# Designing a nanobody against a Bacillus cereus ribbon-helix-helix protein

This site asks a binder to cover aliphatic and aromatic side chains while accommodating the charged and polar groups among them. It is a mostly helical surface on a predicted DNA-binding protein from Bacillus cereus that contains a ribbon-helix-helix domain. Every structure and outcome here is computed, and none comes from a binding measurement.

Target sequence: MSKNDLVNRTRKLWSVGNEKIEVVKELKKKTGIAESRLIDEAIDLLEEHHNNKPLSLIDLIEYVMDKTGKTKKEIFSEIMRDLEQKYPEEVQQWKDSNLYF

Starting nanobody: QVQLVESGGGLVQPGGSLRLSCAASGSTFSFLFSGWYRQAPGKQRELVAHIAFDGDIKYADSVKGRFTISRDNAKNTVYLQMNSLKPEDTAVYYCNEFLLGFDPRTGQILGVYLSWGQGTQVTVSS

Here is the predicted structure of the unmutated complex.
Amino acid sequence: MSKNDLVNRTRKLWSVGNEKIEVVKELKKKTGIAESRLIDEAIDLLEEHHNNKPLSLIDLIEYVMDKTGKTKKEIFSEIMRDLEQKYPEEVQQWKDSNLYF
Amino acid sequence: QVQLVESGGGLVQPGGSLRLSCAASGSTFSFLFSGWYRQAPGKQRELVAHIAFDGDIKYADSVKGRFTISRDNAKNTVYLQMNSLKPEDTAVYYCNEFLLGFDPRTGQILGVYLSWGQGTQVTVSS
Repeated sequence: MSKNDLVNRTRKLWSVGNEKIEVVKELKKKTGIAESRLIDEAIDLLEEHHNNKPLSLIDLIEYVMDKTGKTKKEIFSEIMRDLEQKYPEEVQQWKDSNLYF
Repeated sequence: QVQLVESGGGLVQPGGSLRLSCAASGSTFSFLFSGWYRQAPGKQRELVAHIAFDGDIKYADSVKGRFTISRDNAKNTVYLQMNSLKPEDTAVYYCNEFLLGFDPRTGQILGVYLSWGQGTQVTVSS
């Protein structure tokens, strides 16, 4: 059960683009969903969009270290093994060219 | 999915310069490695230059001092500046990117993903 199932509704006033008001009215006609619920749905989608934005690799490595207790070296070795297993031809080109990192 | 589009190729005289661009579009994973490769007719594709997430760069001997790879992380674009071009640089140039996928909720590493561009022709001829 999510926290949202337990929350009462509150009125808020926001400045909204004039044409967005008409879009919401049209969506209500198409879907039969109340406008306040359409706004809830839109906020859920925006939250999902922003929460799924990728971290930089440095931030990601630090996050994984904190969650798993692994060292930076262990994490990078894991990444490189997957790369080498999946893309052996590309890795071989790096080795043949003496350009392996 | 990430799609890579190369641009900047063309016909140039020996000694000339070109700047290739490789722009990534679509969903963004964490950048790991990116590279420029080239393939001349009848030859195998060869690595020209590549760059890692930490800024480490390597060049093939045949292009050292003439080519410069760089990346603009804000634009998700990798560049290859090619100076002092020679007829033997004639090839189709391809970019690729290795990206790391992860689950942001758990930190689980989902794996490495590779994308290739479609290629851009570079012709160096007098």

In the starting model, the binder's CDR3 loop lies along target I79, L83 and Y87, while CDR1, CDR2 and framework residues gather around target W94. Each design is compared with the parent sequence, meaning the best one so far. Residues belong to the binder unless marked as the target's.

1. What happens with Y59->L in CDR2 and I109->F in CDR3? Predicted binding is essentially unchanged, so the parent sequence stays. Position 59 only grazes target L99 either way. F109 keeps the isoleucine's contact with target I79 and adds target E78 and D82, but the wider coverage brings no evident gain.

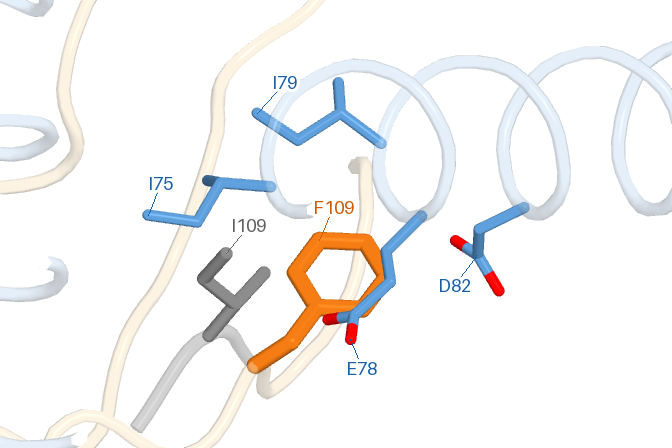
I109->F beside target I75, E78, I79 and D82, with the old side chain gray, the new one orange and target residues blue. Dashes in these pictures mark polar contacts in a single prediction; the text counts only contacts that most of the models share.

2. How do F29->Y and S30->D in CDR1 fare? The design is predicted to bind far worse and has no reliable pose. F29 has no steady contact, whereas S30 hydrogen-bonds to the backbone of target L55 and touches target L57. A carboxylate may be poorly suited to this leucine-rich spot.

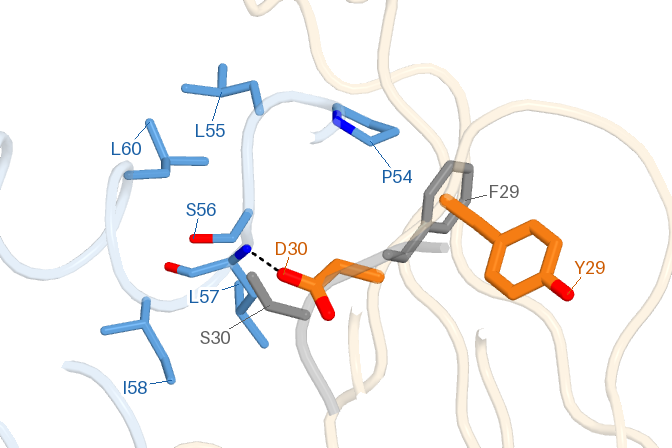
S30->D and F29->Y near target L55, S56 and L57.

3. What follows from G107->V and V112->R in CDR3? Predicted binding is greatly reduced, and the binder cannot be placed with confidence. G107 merely brushes target Y63 and V64. V112 rests on target I79 and L83, its backbone hydrogen-bonding to target D82, K86 and Y87, an arrangement that a long, charged arginine could disrupt.

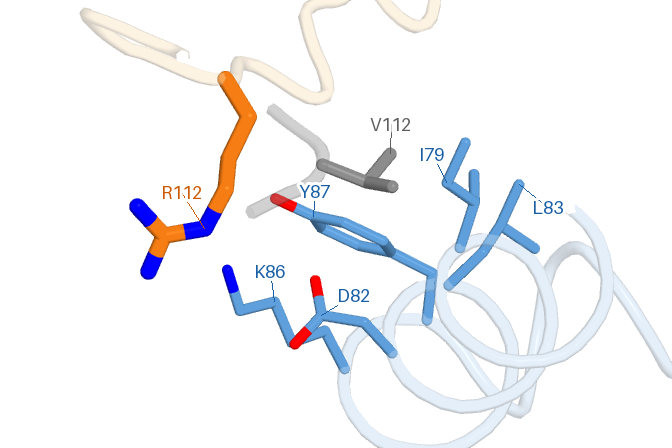
V112->R laid onto the parent's pose, with target I79, D82, L83, K86 and Y87.

4. What about H50->Y in CDR2 with L114->F in CDR3? This design is predicted to bind more weakly. H50 touches target W94 and F101 and hydrogen-bonds to the backbone of target L99, while Y50 meets target Y100 instead. Position 114 loses its backbone hydrogen bond and leaves target Y87 and E90 for target Q93, W94 and S97. The whole pose shifts, perhaps to accommodate the larger side chains.

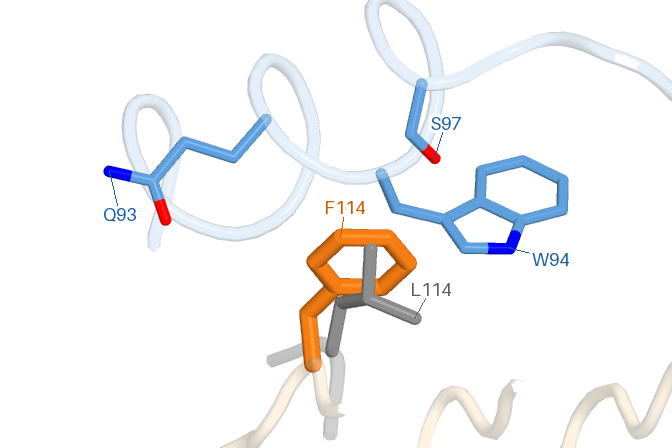
L114->F near target Q93, W94 and S97, with the old binder laid onto the new pose.

5. How does H50->Y do alongside F33->I in CDR1? The pair is disfavored by the calculation. I33 still touches target W94 and F101 but no longer reaches target M80 and L83. Y50 lies against target W94, S97 and L99 without the histidine's hydrogen bond. Either loss could matter.

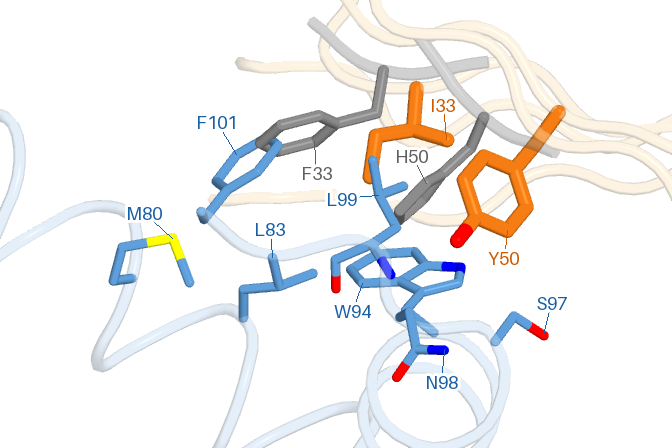
H50->Y and F33->I among target M80, L83, W94, L99 and F101.

6. What do F31->L in CDR1 and V112->W do? They are predicted to diminish binding sharply, leaving no dependable pose. F31 only skims target L57, so suspicion falls on the tryptophan, which may be too bulky for the valine's place against target I79 and L83.

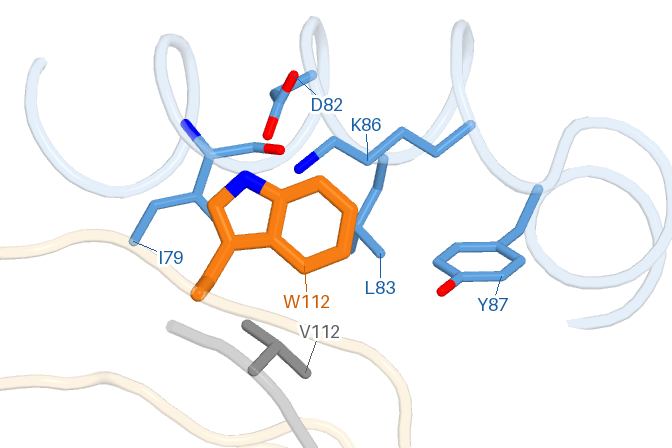
V112->W beside target I79, D82, L83, K86 and Y87.

7. What happens with S30->I and G107->S? Predicted binding is improved, and this becomes the parent sequence. I30 gives up the serine's hydrogen bond and lies against target S56 and L57, plausibly burying more nonpolar surface. S107 reaches target K67, where glycine only brushed target Y63 and V64. Either replacement, or both, could be responsible.

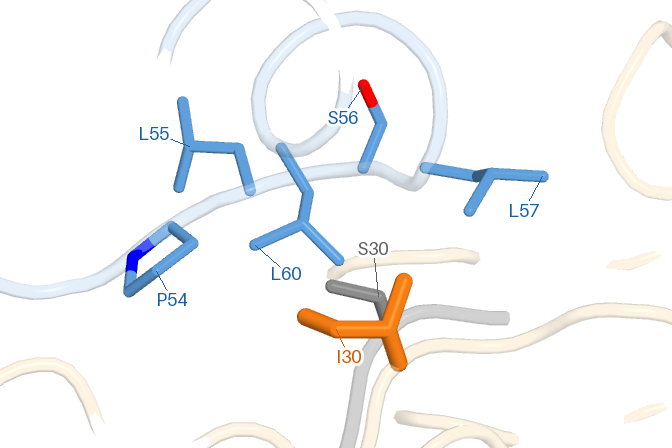
S30->I near target L55, S56 and L57.

8. How do Y59->T and the CDR3 replacement L100->N fare? The design is predicted to bind much more weakly, with no trustworthy pose. Y59 is peripheral, but L100 sits against target L60 and I79. An amide there would probably shed water without finding hydrogen-bond partners.

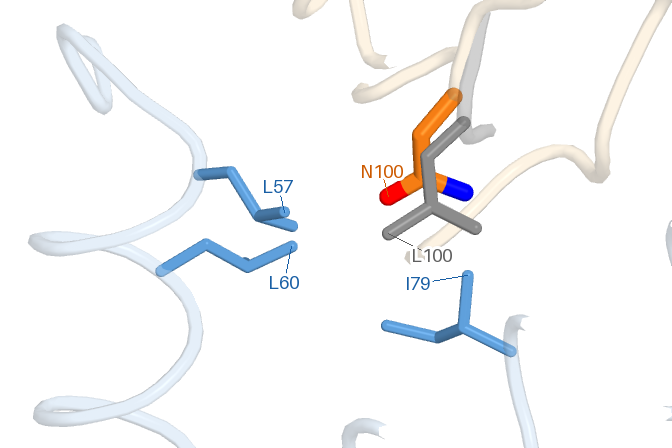
L100->N laid onto the parent's pose, with target L57, L60 and I79.

9. What comes of F53->I in CDR2 with S107->D? The calculation strongly disfavors them and finds no convincing pose. The ring of F53 spans target L57 and F76, which isoleucine may fail to do. Aspartate might seem a natural partner for target K67, which S107 touches, but its own effect cannot be separated here.

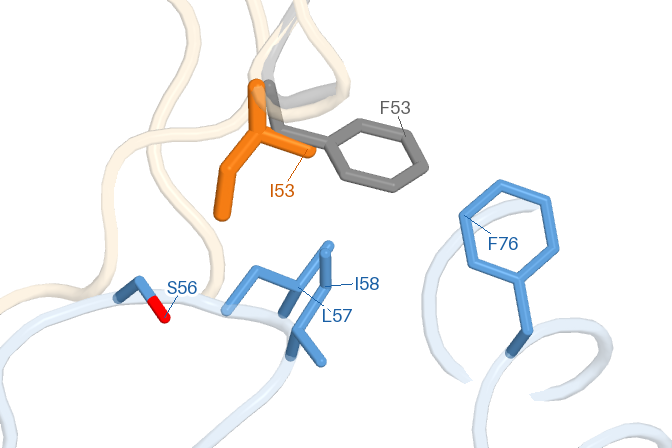
F53->I laid onto the parent's pose, with target L57, I58 and F76.

10. What if L99->G in CDR3 accompanies S107->G? Predicted binding is reduced. Restoring G107 removes the contact with target K67. Binder position 99 has no steady target contact before or after, though glycine there may make the loop more flexible and costlier to order.

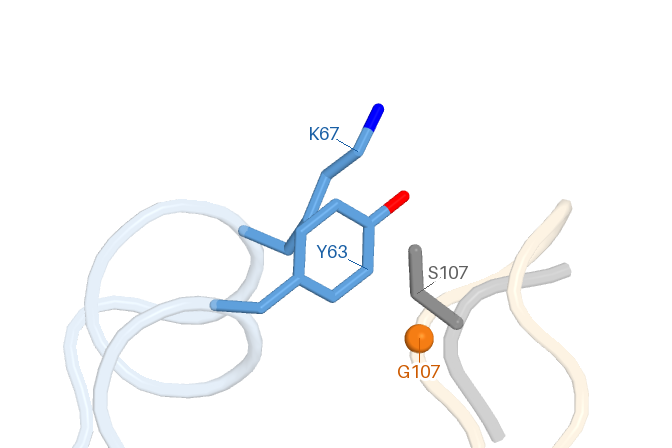
S107->G near target Y63 and K67.

11. What is the effect of F33->Y with the CDR3 replacement F98->H? The design is predicted to bind far worse, and its placement is uncertain. Both phenylalanines press against target L83 and W94, with F33 also covering target M80 and F101, and F98 target Y87 and E90. Polar groups are probably costly in this largely hydrophobic cluster, even on aromatic rings.

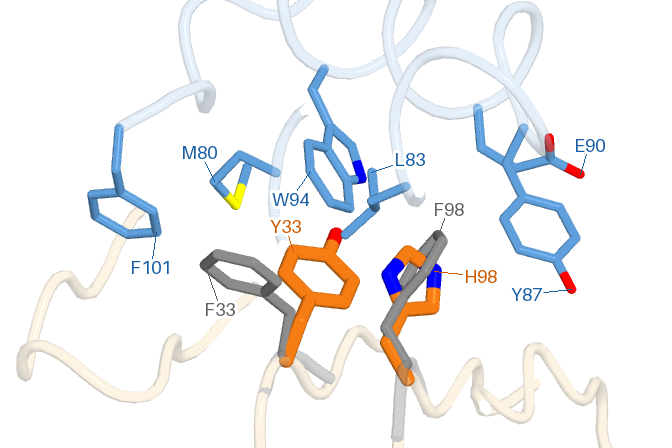
F98->H and F33->Y laid onto the parent's pose, with target M80, L83, Y87 and W94.

12. What do V112->P and L114->D bring? Predicted binding is severely reduced, and no reliable pose emerges. Proline removes the backbone NH from a residue that hydrogen-bonds to target D82 and K86. L114 lies on target Y87 and E90, so aspartate could both lose packing and repel the glutamate.

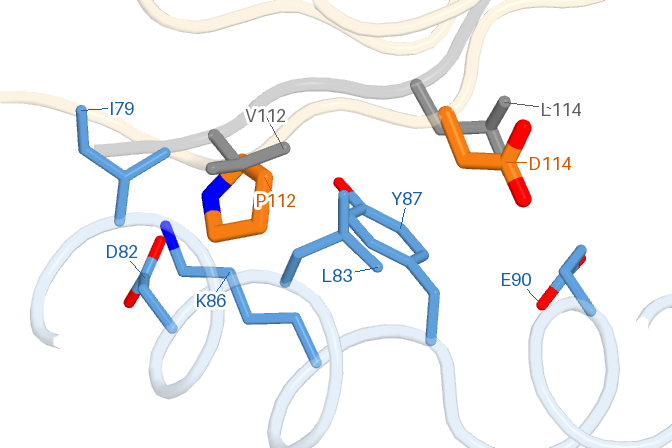
V112->P and L114->D laid onto the parent's pose, with target D82, K86, Y87 and E90.

13. How about F98->A with I109->L? This pair is heavily disfavored by the calculation, with no clear pose. Alanine removes the ring that spans target L83, Y87, E90 and W94, probably leaving a cavity. That seems a likelier cause than the conservative exchange beside target I79.

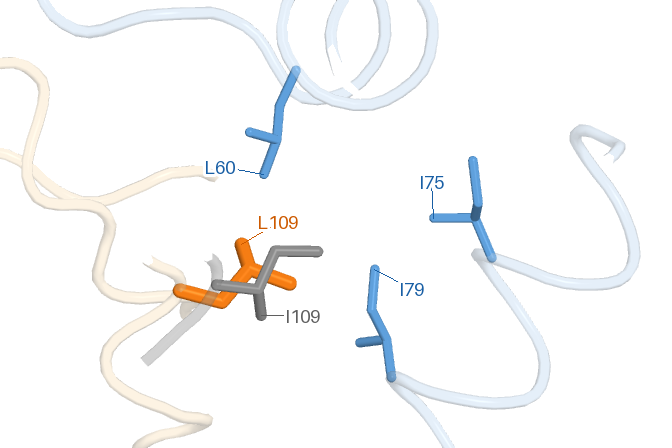
I109->L near target L60, I75 and I79.

14. What follows from D56->G and Y59->P in CDR2? Predicted binding is about the same, and the parent sequence stays. Position 56 loses a glancing contact with target F101, and position 59 still grazes target L99. These marginal contacts appear to contribute little.

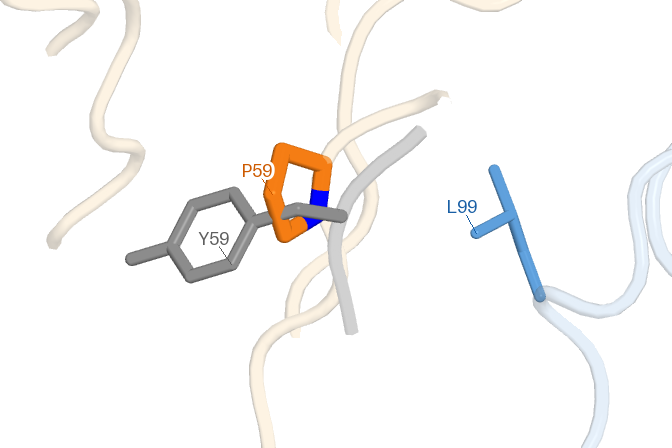
Y59->P beside target L99.

15. How does Y59->F do with F102->Y in CDR3? The calculation shows no real preference, so neither is kept. Position 59 remains peripheral. The ring at 102 keeps target L60 while trading target Y63 and V64 for target L55, which suggests room to accommodate a hydroxyl.

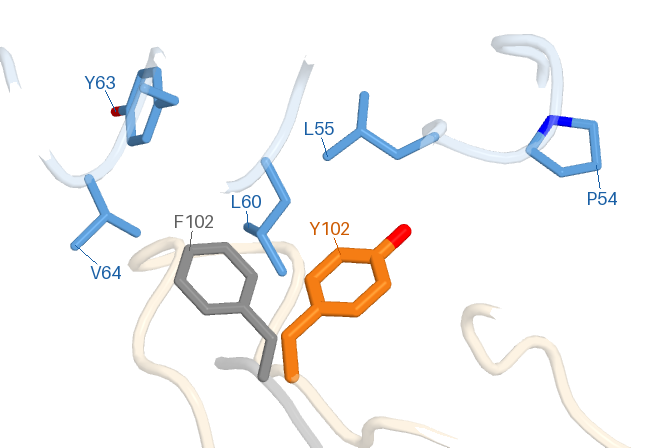
F102->Y among target L55, L60, Y63 and V64.

16. What happens with L99->R and L100->V? The design is predicted to bind more tightly and becomes the parent sequence. V100 stays nonpolar, keeping target I79 and exchanging target L60 for L57. R99, like the leucine, makes no steady target contact. The contacts do not clearly explain the gain.

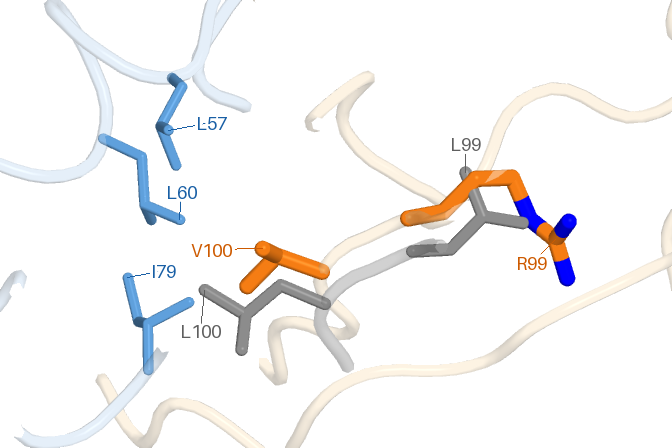
L100->V and L99->R with target L57, L60 and I79.

17. What does V112->P do when paired with Y113->W in CDR3? Predicted binding is roughly unchanged, so the parent sequence stands. P112 keeps target L83 and the hydrogen bond to target K86, but loses target I79 and the bond to target D82. Either ring at 113 only skims target K86 and Y87. This tolerance points toward L114->D as the problem in design 12, although the parent sequences differ.

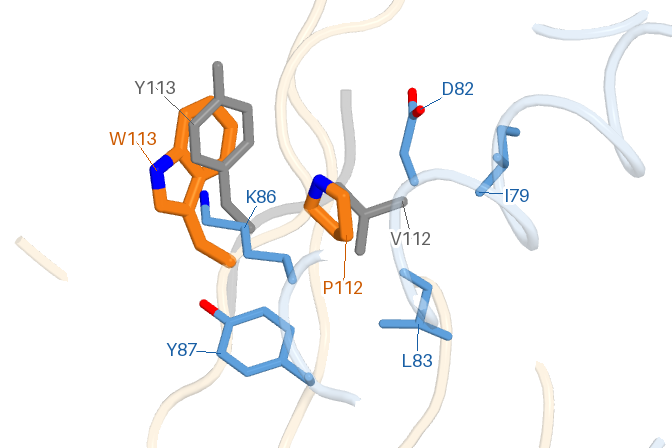
V112->P and Y113->W near target D82, L83, K86 and Y87.

The best overall is design 16, which carries S30->I, L99->R, L100->V and G107->S. It is predicted to bind far better than the start, with moderate confidence in the modelled interface.

Final sequence: QVQLVESGGGLVQPGGSLRLSCAASGSTFIFLFSGWYRQAPGKQRELVAHIAFDGDIKYADSVKGRFTISRDNAKNTVYLQMNSLKPEDTAVYYCNEFRVGFDPRTSQILGVYLSWGQGTQVTVSS

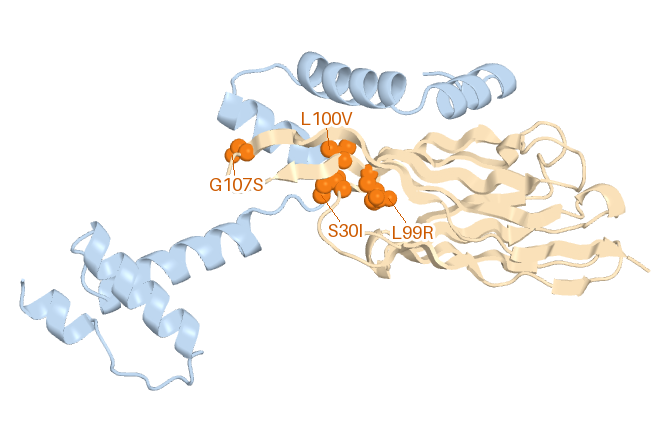
The final complex, with the target pale blue, the binder pale orange and side chains that differ from the start as orange spheres.

The predictions favor a broad hydrophobic interface, although paired replacements leave each position's role an inference. They favor phenylalanines at 33 and 98 around target L83 and W94, histidine at 50 beside the same tryptophan, and phenylalanine at 53 against target L57 and F76. Aliphatic side chains suit 30, 100 and 114, a compact one suits 112, and serine suits 107 near target K67. The backbone at 112 and 114 supplies hydrogen bonds to target D82, K86 and Y87.

Positions 56, 59, 102 and 113 appear to allow some variation. The predictions argue against smaller or more polar side chains in the aromatic cluster, tyrosine at 50, aspartate at 30 or 114, asparagine at 100, bulk at 112, and glycines at 99 and 107 together.